# Recognition of Ribosome-Binding Factor A by a Nanobody

The target is bacterial ribosome-binding factor A.

Target sequence: MTTHARPERVGQEIQAAIGALLTRGELRDPRIGFITITGVKVSPDLRVAKVFYSMLGTDQEKADTQKGLDAAKGFVRREVTSAVNLRVSPEIFFAFDASVGEGDKIDRLLREVRGKEGW

Starting nanobody, numbered sequentially along the chain: EVQLVESGGGVVQPGRSLRLSCAASGFTISDYAMHWVRQAPGKGLEWIGWINGNGKTSYNPSLKSLVTISRDDSTNTLYLQMNSLRAEDTAIYYCARLSYDANNPDLNYWGKGTLVTVSS

Predicted starting complex, target first:
Amino acid sequence: MTTHARPERVGQEIQAAIGALLTRGELRDPRIGFITITGVKVSPDLRVAKVFYSMLGTDQEKADTQKGLDAAKGFVRREVTSAVNLRVSPEIFFAFDASVGEGDKIDRLLREVRGKEGW
Amino acid sequence: EVQLVESGGGVVQPGRSLRLSCAASGFTISDYAMHWVRQAPGKGLEWIGWINGNGKTSYNPSLKSLVTISRDDSTNTLYLQMNSLRAEDTAIYYCARLSYDANNPDLNYWGKGTLVTVSS
């Protein structure tokens, strides 16, 4: 069995790196609406990272966002590999997280940023 | 130091329009995704919309036809245009720069808010 970094830790680091891209507005494809990352699952060999996201929008906006994220995955792969200092650059795949309700997506975002506690 | 200061709130009649401003200092507004959020009396926070660094906007679907977010990079100012105001639009309106970096979740910046009251 080969020894390597734990997929869960790499997934957390990838999620943070993508979060930084979102914070700085760097996913620039005009088809991409406002998304939040709900999780990242990395394969045991660290070659694949499945990035789960949620968003609030119409069915058309959701479809357009998926297309834009698919087109952006090369950019995201490069940014993530650099930011996390990965020796092996994982393939990035975006999947909509259907397990999160639409109202919960926005509420979750606001709770995670802790700003709403100061209201 | 990062600061956000909203202005332009007040009392308006139903059906009227209002433009809110958010003056940003301590950072370049076009380098970040920026948000408008509101809180009606006795209610939780409601996300209004977002403008990305490249100028792309997205809105809460329930508000999409009623609001427009814009940015003036030369004055480092974020705007919220609201049209056809209704009583349910009465709220404190906030601009925000939100961090989605899991390593730095405490780097969220909010304005103090500006009150909009829609009353006949």

All structures and binding effects described here are computed predictions, and none has been measured.

## The CDR3 loop

The binder substitution D101->N underperforms the starting design by a wide margin in silico. D101 only brushes target residues A16, G19, A20 and T23, yet exchanging its carboxylate for an amide leaves no reliably modelled complex. Such light contacts do not explain the loss.

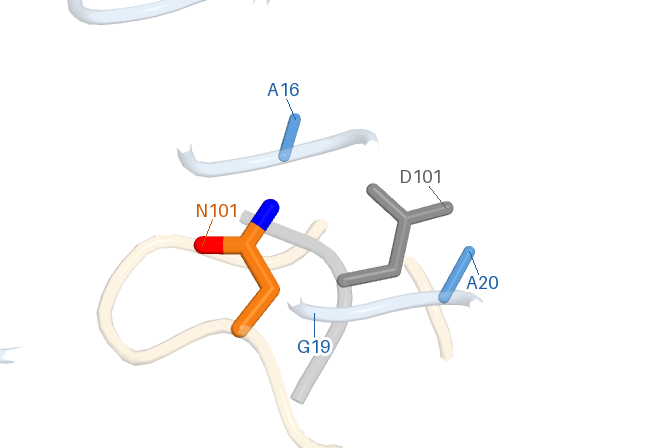
D101->N laid onto the earlier pose near target A16, G19 and A20, with the old side chain gray, the new one orange and target residues blue. Dashes in these pictures mark polar contacts in a single prediction; only those that persist from model to model count as bonds in the text.

N108->D also underperforms severely in silico. Binder N108 rests against target V113, whereas the aspartate variant cannot be placed with confidence. A plausible reason is the cost of stripping water from a charged group beside a hydrophobic side chain.

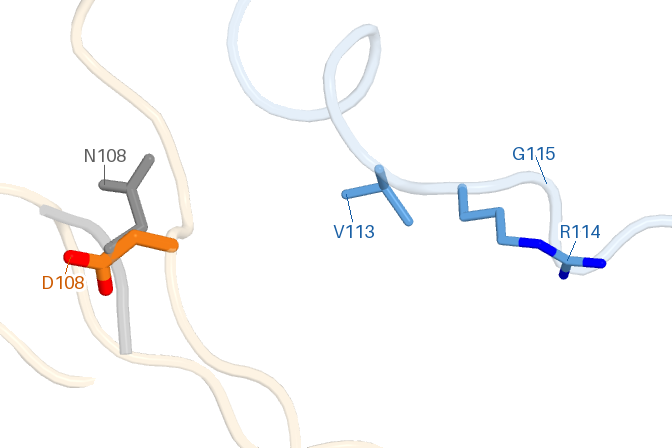
N108->D beside target V113, R114 and G115.

Combining S99->F, Y100->L and N108->S gives a variant that underperforms in silico. F99 lies against target G19, A20 and T23, where serine made little contact. L100 keeps the tyrosine's packing on target L22 and F34, loses G19 and L109, and adds backbone hydrogen bonds to target T36 and I37. The pose shifts, separating binder N52 from target G25 and L27, and binder W47 from target I106. These losses may outweigh the gains.

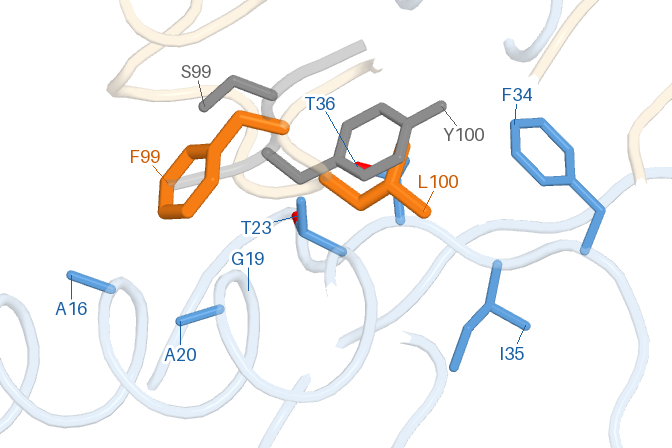
Y100->L and S99->F among target G19, A20, T23, F34 and T36.

## Around target T23, F34 and V113

With A33->E, K56->I and Y100->I together, the binder greatly underperforms in silico. In the parent, still the starting design, A33 and Y100 hydrogen-bond through their backbones to target T23, and K56 bonds to the backbone of target P30. The variant has no dependable pose, and with all three CDRs altered, no single substitution can be blamed.

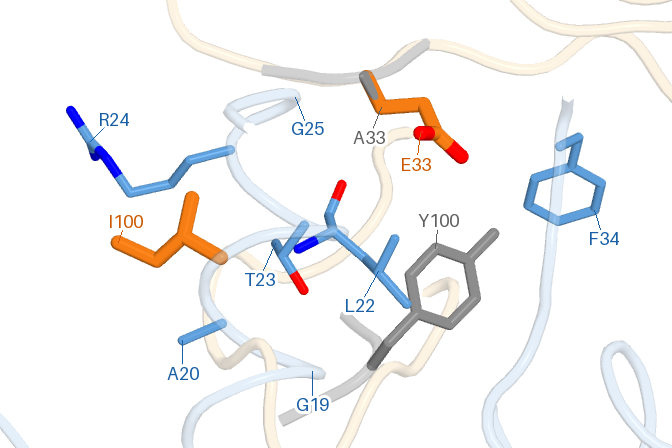
Y100->I and A33->E laid onto the earlier pose near target L22, T23, R24 and F34.

The CDR2 substitution W50->Q underperforms heavily in silico. The parent's indole covers target G33 and F34, and no convincing complex emerges with glutamine. A smaller, polar side chain probably cannot replace that broad aromatic surface.

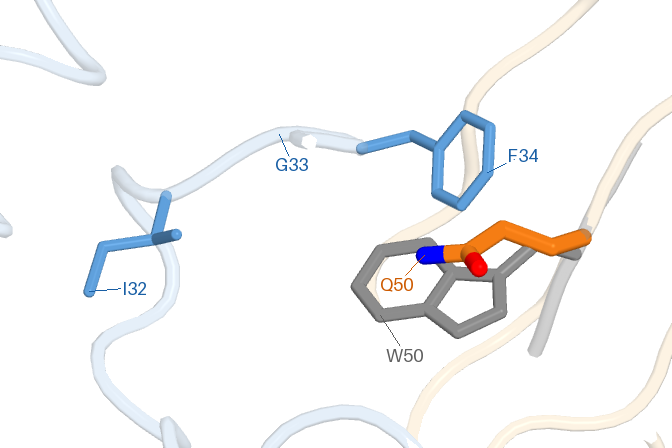
W50->Q next to target I32, G33 and F34.

On its own, N108->S outperforms the parent in silico and is carried forward. Serine packs against target V113 as asparagine does, so the contacts do not account for the gain. Taken with the aspartate variant, the result suggests that a small, neutral side chain suits this site.

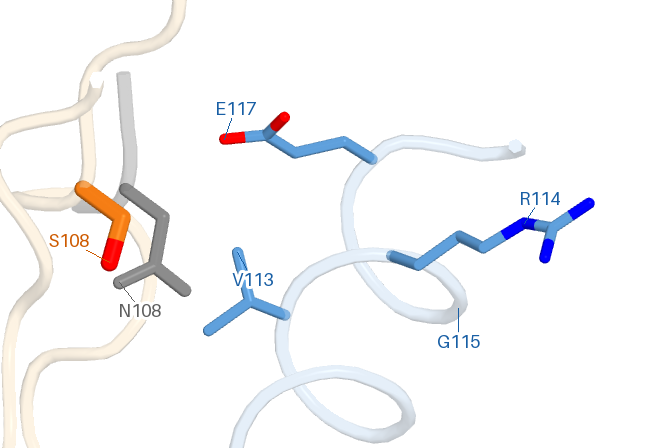
N108->S beside target V113, R114, G115 and E117.

## The loops along target A16 to G25

Added to the S108 parent, S99->F, Y100->L and D101->N underperform in silico. F99 again meets target G19, A20 and T23, but L100 holds only target F34 and L109, without the tyrosine's contacts to G19, L22 and T23. N101 makes little contact, and binder W110 leaves target V113. The ring at position 99 may compete with its neighbor for the same stretch of helix.

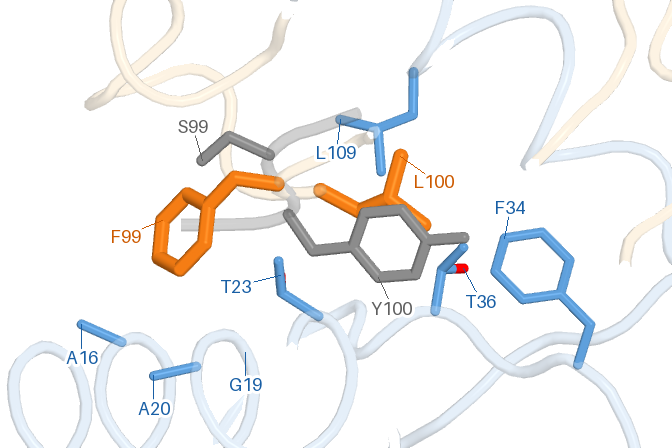
Y100->L and S99->F among target G19, A20, T23, F34 and L109.

The variant bearing Y32->S, G53->S and D101->N underperforms drastically in silico. The parent's Y32, in CDR1, lies against target T23 and R24, while binder G53 and D101 merely graze the target. No reliable pose remains. Removal of the aromatic ring is a reasonable suspect, although this combination does not isolate it.

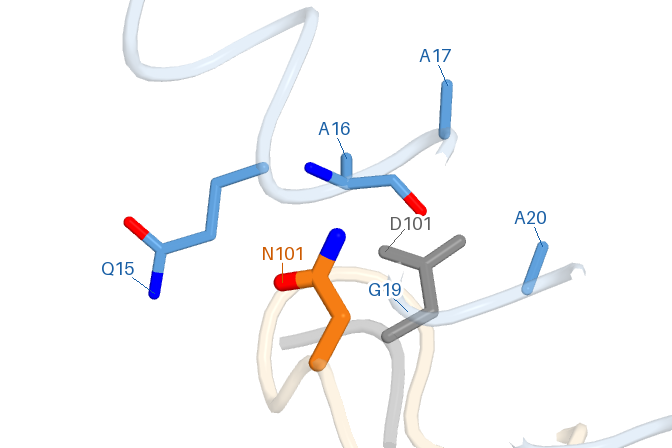
D101->N near target Q15, A16, G19 and A20.

The variant bearing G53->S, Y100->L and D101->N outperforms in silico and becomes the parent, with S108 retained. S53 packs on target G25 and hydrogen-bonds to its backbone, where glycine has no side chain to offer. L100 gives up target L109 but preserves packing on G19, L22 and F34, along with the backbone hydrogen bond to T23. Binder N101 and N103 both settle against target A16.

The gain belongs to the three substitutions jointly. D101->N, so damaging alone in the starting design, is accommodated here, which suggests that its effect depends on the surrounding residues.

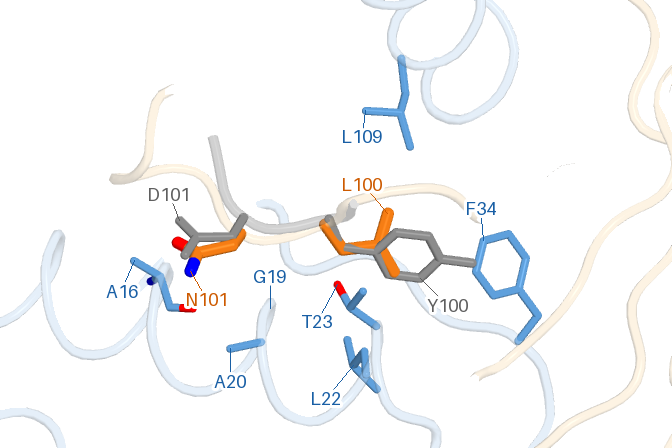
Y100->L and D101->N among target A16, G19, L22, T23 and F34.

Against this new parent, Y32->S alone underperforms sharply in silico. Serine makes a hydrogen bond to the backbone of target T23 but forfeits the ring's packing on T23 and R24, and binder S108 loses target V113. One polar bond appears to be poor compensation for the aromatic surface.

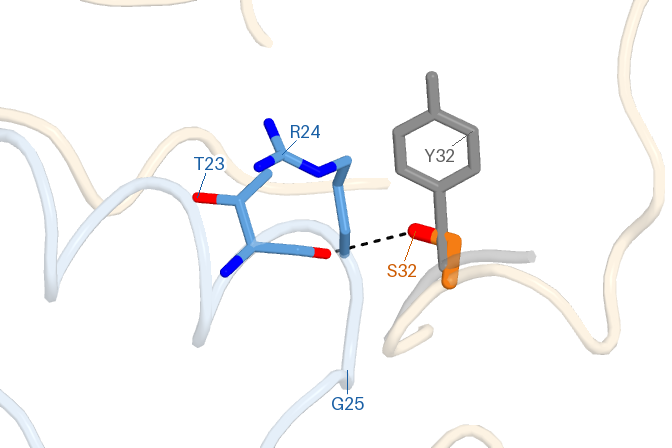
Y32->S beside target T23, R24 and G25.

S99->F performs about level with the parent in silico and is not kept. Where serine scarcely reaches the target, phenylalanine covers target A16, G19 and A20, and binder K56, L98 and P105 also gain contacts. However, L100 loses target G19 and L22 and its hydrogen bond to T23. The ring seems to trade one set of interactions for another of similar worth.

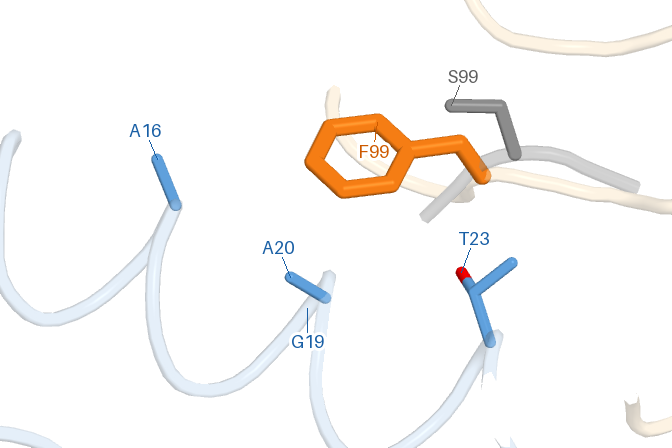
S99->F against target A16, G19, A20 and T23.

## Side chains facing target P30, A16 and R24

In silico, the CDR2 substitution K56->R underperforms by a large margin. Arginine, like lysine, packs on target P30 and hydrogen-bonds to its backbone. The losses lie elsewhere: binder S53, Y94 and S108 no longer pack on target G25, R114 and V113, respectively. The bulkier guanidinium group may disturb the seating of the nanobody even though the charge is conserved.

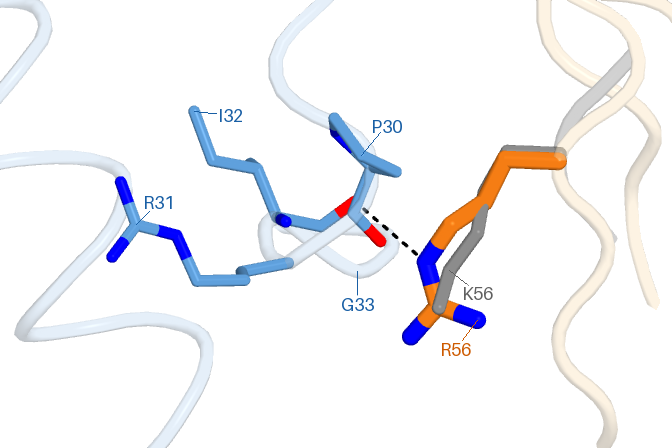
K56->R near target P30, R31, I32 and G33.

The N101->H variant underperforms in silico. Histidine exchanges the packing on target A16 for packing and a hydrogen bond with target Q15. Meanwhile binder L100 loses target G19, and framework residues Y94 and W110 lose target R114. Accommodating the larger ring apparently costs more than the new bond returns.

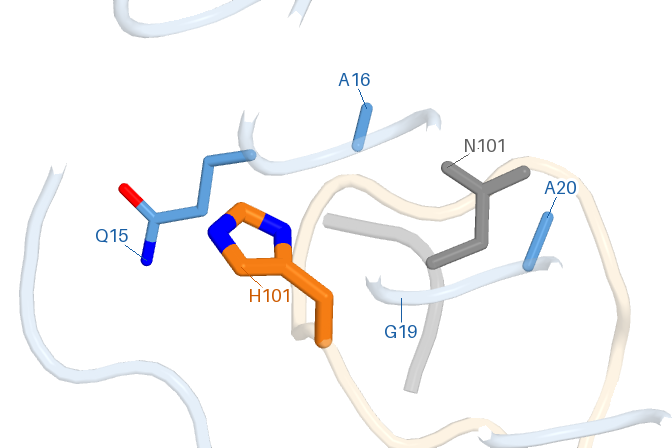
N101->H beside target Q15, A16, G19 and A20.

With Y32->R, the binder underperforms severely in silico. The tyrosine's packing on target T23 and R24 gives way to a complex that cannot be modelled confidently. Repulsion from target R24 may contribute, but since neutral serine also fares badly, loss of the ring is the simpler inference.

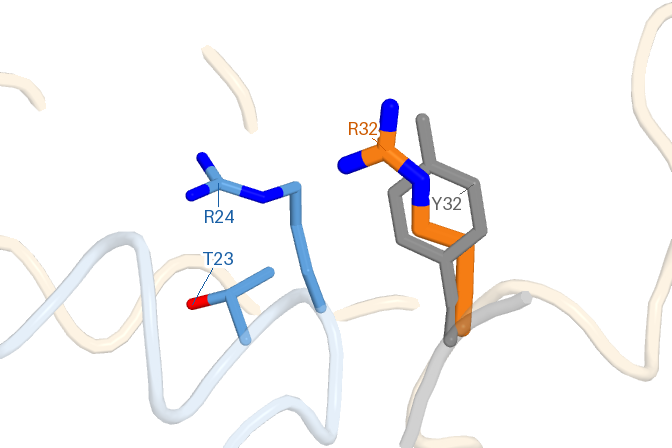
Y32->R next to target T23 and R24.

## CDR3 at the hydrophobic patch of target L22 and F34

Together, S99->A, L100->Y and N103->K greatly underperform in silico. A99 remains as marginal a contact as serine, and Y100 keeps the leucine's contacts while adding packing on target T23. K103 loses the asparagine's contact with target A16 and finds no lasting partner. That loss or the added charge may matter, but the contacts do not fully explain so large a decline.

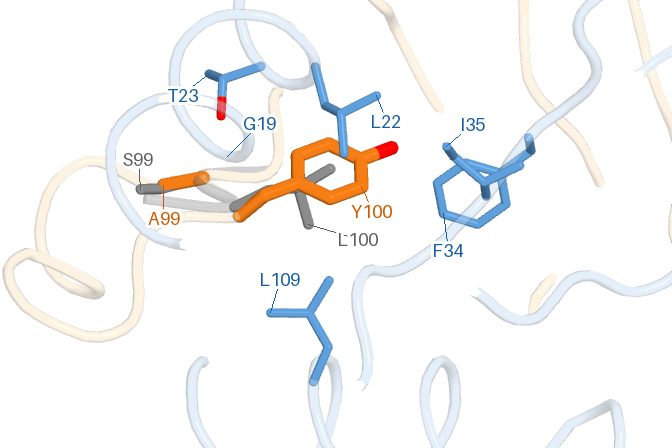
L100->Y and S99->A among target G19, L22, T23, F34 and L109.

A variant with L98->V, L100->F and Y109->K likewise underperforms heavily in silico. In the parent, L98 rests on target L110, L100 fits against target G19, L22 and F34, and binder Y109 has no persistent target contact. The variant yields no trustworthy pose. Shortening one leucine and enlarging the other may spoil the fit, although the new lysine cannot be excluded as a cause.

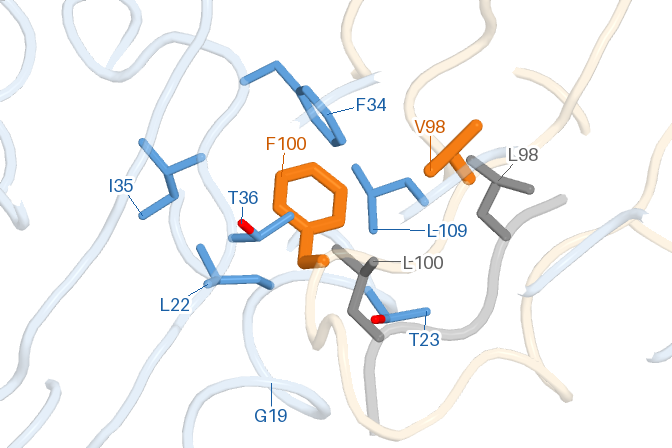
L100->F and L98->V among target G19, L22, T23, F34 and L109.

## The whole interface

The best design carries G53->S, Y100->L, D101->N and N108->S. It far outperforms the starting nanobody in silico, and its interface is predicted with moderate confidence.

Final sequence: EVQLVESGGGVVQPGRSLRLSCAASGFTISDYAMHWVRQAPGKGLEWIGWINSNGKTSYNPSLKSLVTISRDDSTNTLYLQMNSLRAEDTAIYYCARLSLNANNPDLSYWGKGTLVTVSS

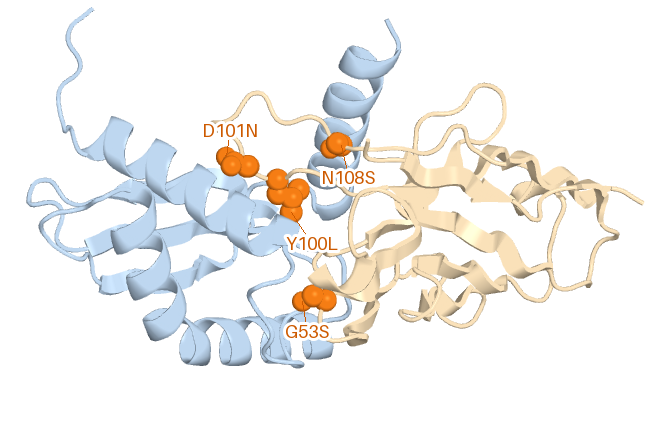
The whole final complex, with the target pale blue, the binder pale orange and the side chains that differ from the start as orange spheres.

The predictions favor a binder that covers the target's hydrophobic surfaces with aromatic and aliphatic side chains. Binder H35, W47, W50 and L100 surround target F34, and binder Y32 lies over target T23 and R24. Binder V37, L45, Y94, L98 and W110 meet the target helix bearing L110, V113 and R114, although none of these five is tested alone.

Along the target loop from G25 to P30, the favored design offers hydrogen bonds to the backbone from binder N52, S53, N54 and K56. In CDR3, the predictions prefer a small, neutral serine at position 108, and they support L100 and N101 in combination with S53, with N101 and N103 against target A16.

They disfavor removing the rings at binder positions 32 and 50, or introducing aspartate at 108, arginine at 56 or histidine at 101. Phenylalanine at 99 brings no net predicted benefit, so a new contact on this target is best judged together with those it displaces.